Nanobody variants against a bacterial MoaD/ThiS family protein

Target sequence: MLVIKLNVQLFGILADHLPEGEKGKTILEFEDTLTFKELTKKLGIRRRVNFAVNGEHDLDDTHVLNDGDEVLVFSTVSGG

Starting nanobody (VHH): QVQLVESGGGLVQAGGSLRLSCAASGFTFPIEWTGWYRQAPGKQRELVAAISSGGSTNYADFVKGRFTISRGNAKNTVYLQMNSLSVEDTAVYYCATLAGDYESGEGEYYWGQGTQVTVSS

Co-folded model of the target and the binder:
Amino acid sequence: MLVIKLNVQLFGILADHLPEGEKGKTILEFEDTLTFKELTKKLGIRRRVNFAVNGEHDLDDTHVLNDGDEVLVFSTVSGG
Amino acid sequence: QVQLVESGGGLVQAGGSLRLSCAASGFTFPIEWTGWYRQAPGKQRELVAAISSGGSTNYADFVKGRFTISRGNAKNTVYLQMNSLSVEDTAVYYCATLAGDYESGEGEYYWGQGTQVTVSS
């Protein structure tokens, strides 16, 4: 059984979707690789978000996350 | 006004080296990641390397140890040392930064105008 570990940081109120972690940071473990879209579903995130993986942006939400990835999740800029 | 200014591009022979610089100014939020991307004609823009505010680095597989991303003494400058260049490295290289506010939850990427790197055989 392969376990992947993701270093996840959710900004602002998105951090409420994590178990306890300092400033929205935690390590999440999964039994297999998953896409960013699957990650948001597992965390119950239903709003629009942007993300970066290891500093890379311009990624589809179908991007596959791998062991050791640093995943930052943040909201889009709110409209007026 | 937020600005990213790239420099250090140019023409170089295969096997040669170049050092790209990215100078950031006008940011009011902390910069979390700075990265270099490249785009050759007819290709999609792709990540080359990225460095976090904490010093973590990420390199694309094609870099194969040839490039090194680093921060200067003033944290607003990031460098890409490019060694063992080949014709396949010819592209416009762009600097990009993610700056954000942890409390508001907002983040945004900013892009420079790009600097041309041309590797001749």

The site comprised target strand residues, including Phe11, Glu70, Leu72, Phe74 and Ser75, and loops carrying Gly12, Asn54 to His57, Thr76 and Val77. Binder CDR3 lay along Phe11, Phe74 and Ser75, while CDR1, CDR2 and the framework surrounded the Asn54 to His57 loop. Numbering is sequential along each chain. All structures and outcomes here were computed rather than measured, and real binding may differ.

Y102G lowered predicted affinity relative to the starting design, the first parent. In CDR3, Tyr102 had rested against target Phe11 and shared a backbone hydrogen bond with Gly12. The variant could not be placed reliably; losing the ring and loosening the loop were both plausible causes.

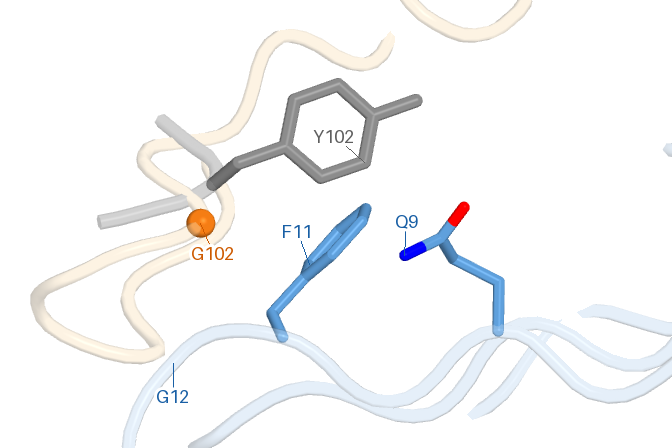
Y102G near target Gln9, Phe11 and Gly12, with the old side chain gray, the new one orange and target residues blue. Throughout, dashed lines are the polar contacts of just the one model drawn; the text follows the consensus of the predictions, so the two can differ.

W33S+G105H underperformed in silico. Trp33 in CDR1 had covered target Asn54, Gly55, Glu70 and Leu72, and the backbone of Gly105 in CDR3 had hydrogen-bonded to target Ser75. Serine offers far less surface and histidine restricts the backbone, but the pose was uncertain and the two effects were inseparable.

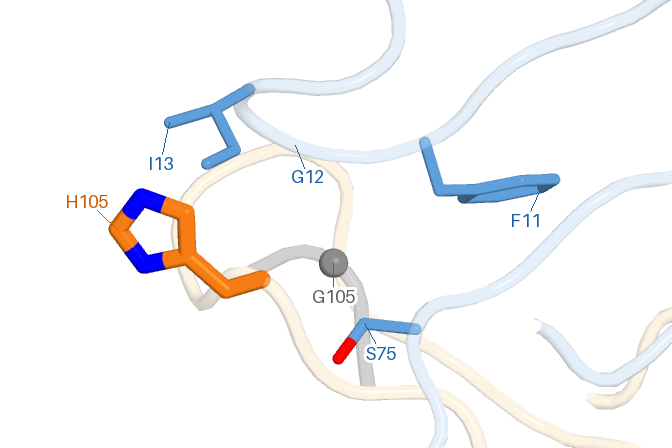
G105H beside target Phe11, Gly12, Ile13 and Ser75.

W33F+Y109W gave a predicted loss. Tyr109 in CDR3 had touched target Ala52 and His57 and hydrogen-bonded to the Gly55 backbone. Both binder positions stayed aromatic, one shrinking and one growing, yet no dependable pose emerged.

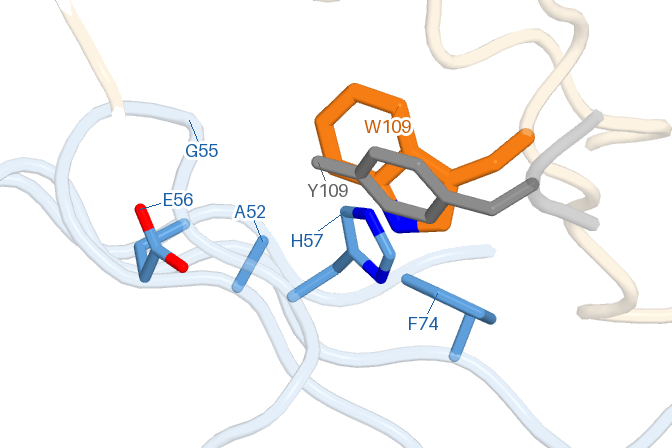
Y109W among target Ala52, Gly55, Glu56, His57 and Phe74.

Y109W alone gave a predicted gain and became the parent. The larger ring gave up the hydrogen bond but lay against target Ala52, Gly55, His57 and Phe74, suggesting that coverage mattered more here. CDR3 also rearranged: Leu98 reached target Phe11 as Tyr102 left it, Asp101 bonded to the target Gly12 backbone, and Glu106 replaced Gly105 in bonding to target Ser75. The comparison implicated W33F in the previous loss, perhaps because phenylalanine spans less of the site.

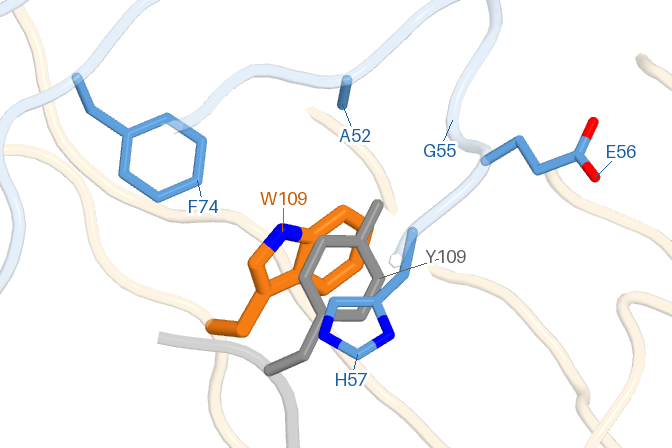
Y109W with target Ala52, Gly55, His57 and Phe74.

With G105Q, predicted affinity was lower. Binder Gly105 had only grazed target Phe11 and Gly12, and the variant had no trustworthy pose. Lost contacts explained little; the loop may have needed glycine's small size or flexibility.

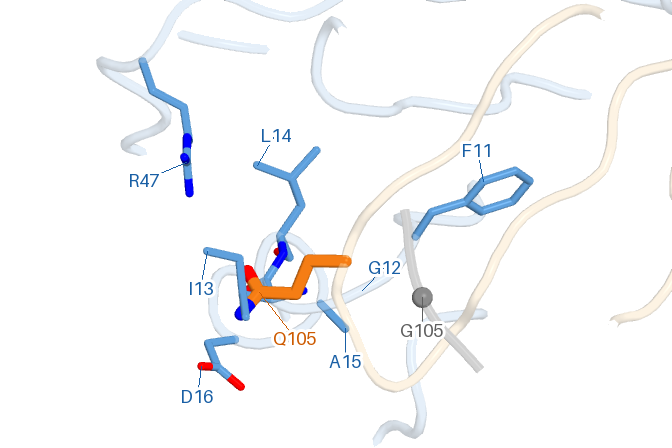
G105Q laid onto the parent's pose, near target Phe11, Gly12 and Ile13.

W33T+S52G+Y102W produced a large predicted loss. Threonine removed the broad ring of binder Trp33. Ser52 in CDR2 had only brushed target Glu70, while binder Tyr102 had sat against target Ala15, Lys23 and Gly24. The new pose was unresolved, and although the result fitted a need for Trp33, any of the changes could have contributed.

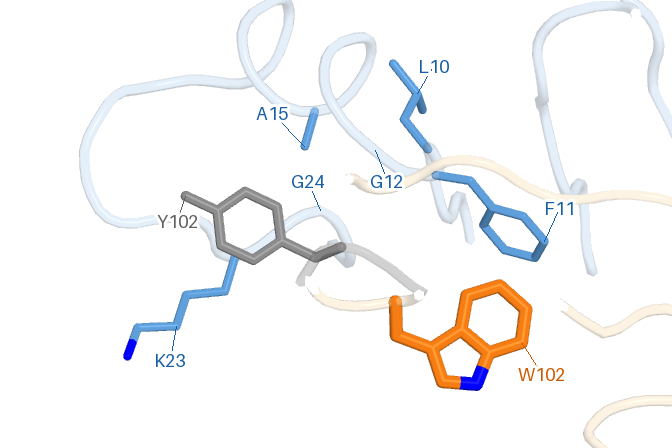
Y102W laid onto the parent's pose, near target Phe11, Ala15, Lys23 and Gly24.

E106H+G107Y+E108M fell below the parent in silico. In this CDR3 stretch, Glu106 had hydrogen-bonded to target Ser75, while Gly107 and Glu108 had only skimmed the surface around target Phe74. A ring in place of glycine may have crowded the loop, but no reliable pose was available to check this.

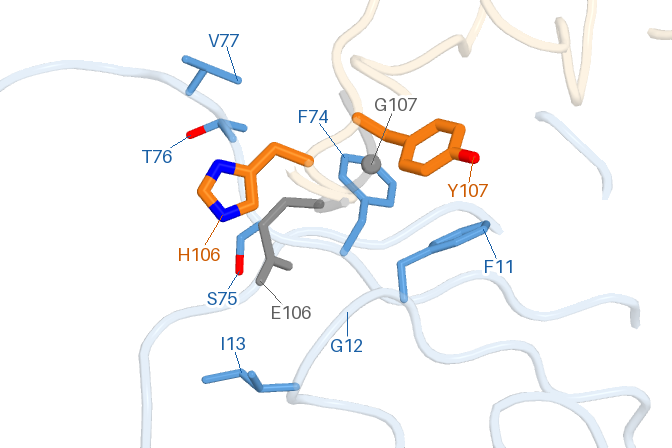
E106H+G107Y near target Phe11, Phe74, Ser75 and Val77.

S56G made predicted affinity much lower. Ser56 in CDR2 had hydrogen-bonded to target Glu70, and the variant could not be positioned with confidence. Glycine has no hydroxyl to offer the carboxylate and may also have loosened CDR2.

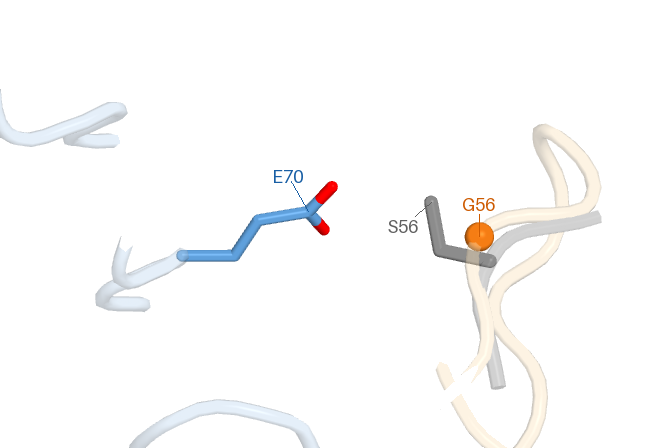
S56G beside target Glu70.

E32I+G100V outperformed the parent in silico and was carried forward. In CDR3, Gly100 had scarcely reached target Phe11, whereas Val100 met both Phe11 and Phe74. In CDR1, Ile32 kept Glu32's contact with target Leu72 but lost Phe11. Binder Tyr102 returned to Phe11, and Gly105 and Gly107 formed backbone hydrogen bonds with target Ser75, while binder Leu98 and Asp101 lost contacts. Covering the aromatic patch with a nonpolar side chain was a likely benefit, though neither change was tested alone.

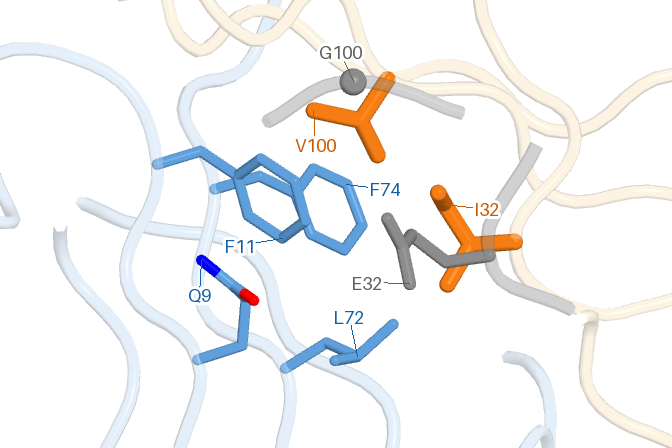
E32I+G100V with target Gln9, Phe11, Leu72 and Phe74.

Y102G, repeated on this parent, again brought a predicted loss. The ring contact with target Phe11 and the backbone bond to Gly12 both disappeared, leaving only a faint touch on Gly12. The tyrosine side chain therefore seemed to help hold its own backbone in bonding position.

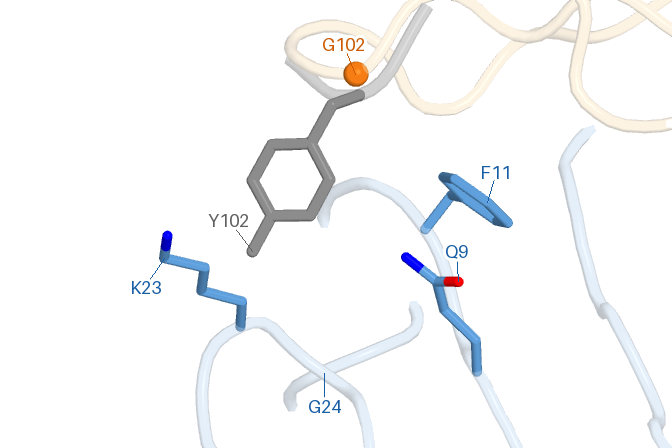
Y102G near target Gln9, Phe11, Lys23 and Gly24.

V100H+E106T underperformed by a wide margin in silico. Binder Val100 had sat against target Phe11 and Phe74, and binder Glu106 against target Val77. The more polar histidine may have suited the aromatic patch poorly, but the pose was uncertain and the threonine's share unknown.

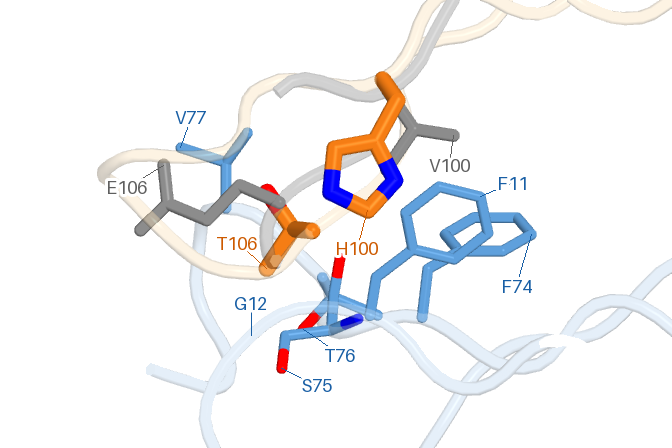
V100H+E106T laid onto the parent's pose, near target Phe11, Phe74 and Val77.

S56Q reduced predicted affinity. Binder Gln56 made only glancing contact with target Glu70 where serine had hydrogen-bonded. Binder Trp33 picked up a bond to Glu70, and Trp109 lost contact with target Glu56. Since glutamine can also donate hydrogen bonds, serine's short reach probably mattered as well as its polarity.

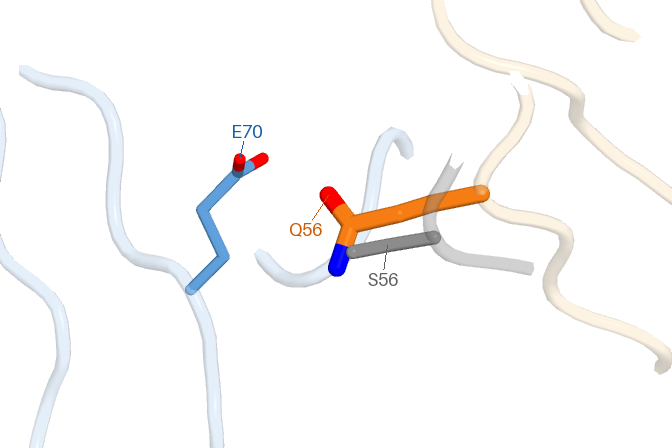
S56Q beside target Glu70.

I32E+V100I+E106Y raised predicted affinity and became the parent. The restored binder Glu32 touched target Phe11 again alongside Leu72. Binder Ile100, a carbon larger than valine, added target Leu72 to Phe11 and Phe74, and binder Tyr106 lay across target Thr76 as well as Val77. Each change widened its coverage of a largely nonpolar surface, so none could take sole credit.

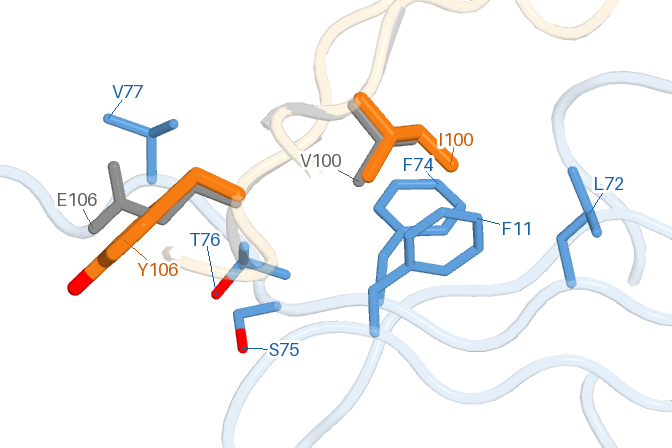
V100I+E106Y with target Phe11, Leu72, Phe74, Thr76 and Val77.

E103D left predicted affinity essentially unchanged, and the parent was retained. Either acid at this CDR3 position only just reached target Gly12, so shortening it apparently disturbed little.

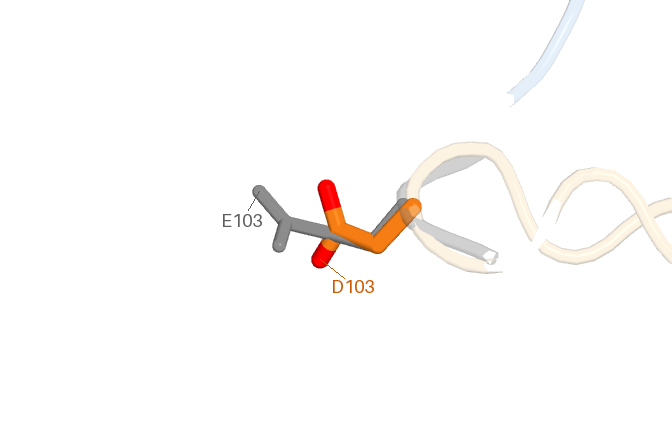
E103D, with no target residue close enough to be drawn.

Y102F+G105Y+Y106R resulted in a large predicted loss. Binder Phe102 still met target Phe11 but lacked the tyrosine's hydrogen bonds to the Gly12 and Lys23 backbones. Binder Arg106 kept target Val77 but lost Thr76, and binder Gly107 lost its bond to target Ser75. Binder Tyr105 still bonded to Ser75 and gained target Gly12, and binder Trp109 gained target Gly55, but these additions apparently did not compensate.

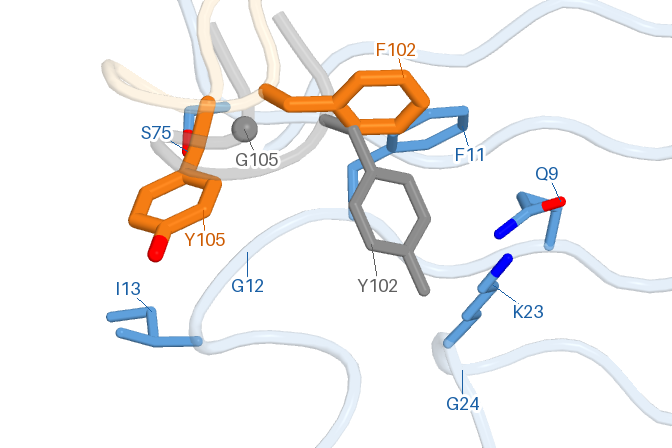
Y102F+G105Y near target Phe11, Gly12, Lys23 and Ser75.

For Y102E+G107Y, predicted affinity was far lower. Glutamate put a charge where binder Tyr102 had lain against target Phe11, and tyrosine added bulk where binder Gly107 had bonded to the target Ser75 backbone. Either could have been disruptive, and no credible pose was obtained.

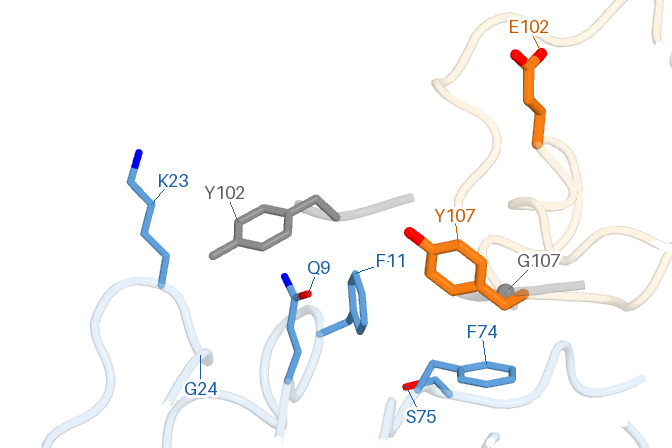
Y102E+G107Y laid onto the parent's pose, near target Phe11, Lys23, Phe74 and Ser75.

The best design overall was the I32E+V100I+E106Y variant, which differed from the start by G100I+E106Y+Y109W. It far outperformed the start in silico, and its interface was predicted with confidence.

Final sequence: QVQLVESGGGLVQAGGSLRLSCAASGFTFPIEWTGWYRQAPGKQRELVAAISSGGSTNYADFVKGRFTISRGNAKNTVYLQMNSLSVEDTAVYYCATLAIDYESGYGEWYWGQGTQVTVSS

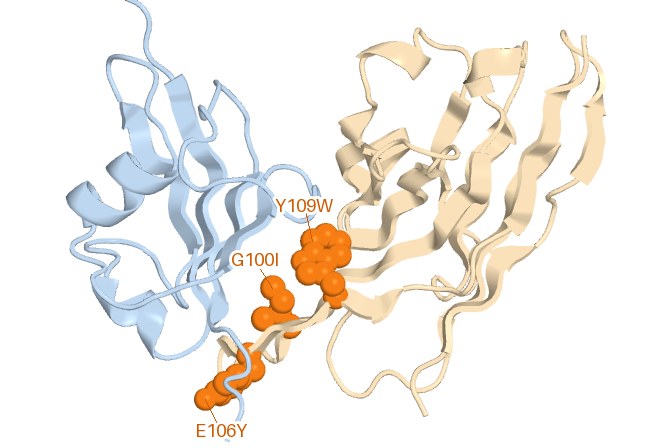
The whole final complex, with the target pale blue, the binder pale orange and side chains that differ from the start as orange spheres.

The predictions favored a binder that covered this target's nonpolar surface while keeping close backbone hydrogen bonds. In CDR3, that meant a branched aliphatic residue at 100 against target Phe11, Leu72 and Phe74, tyrosine at 102 for Phe11 and the Gly12 and Lys23 backbones, and tryptophan at 109 beside His57. Tyrosine at 106 suited target Thr76 and Val77, although the evidence for binder positions 100 and 106 came only from combined changes. Glycines at 105 and 107 paired with the target Ser75 backbone.

Outside CDR3, the predictions favored tryptophan at 33 over target Asn54 and Gly55, and serine at 56 for target Glu70. Binder Tyr37, Leu47, Ala50, Asn58 and Trp111 also held the Asn54 to His57 loop but were never varied. The changes to avoid, on these predictions, were shrinking Trp33, replacing Ser56 or Tyr102, and adding bulk at 105, with less direct evidence against bulk at 107 or a polar ring at 100.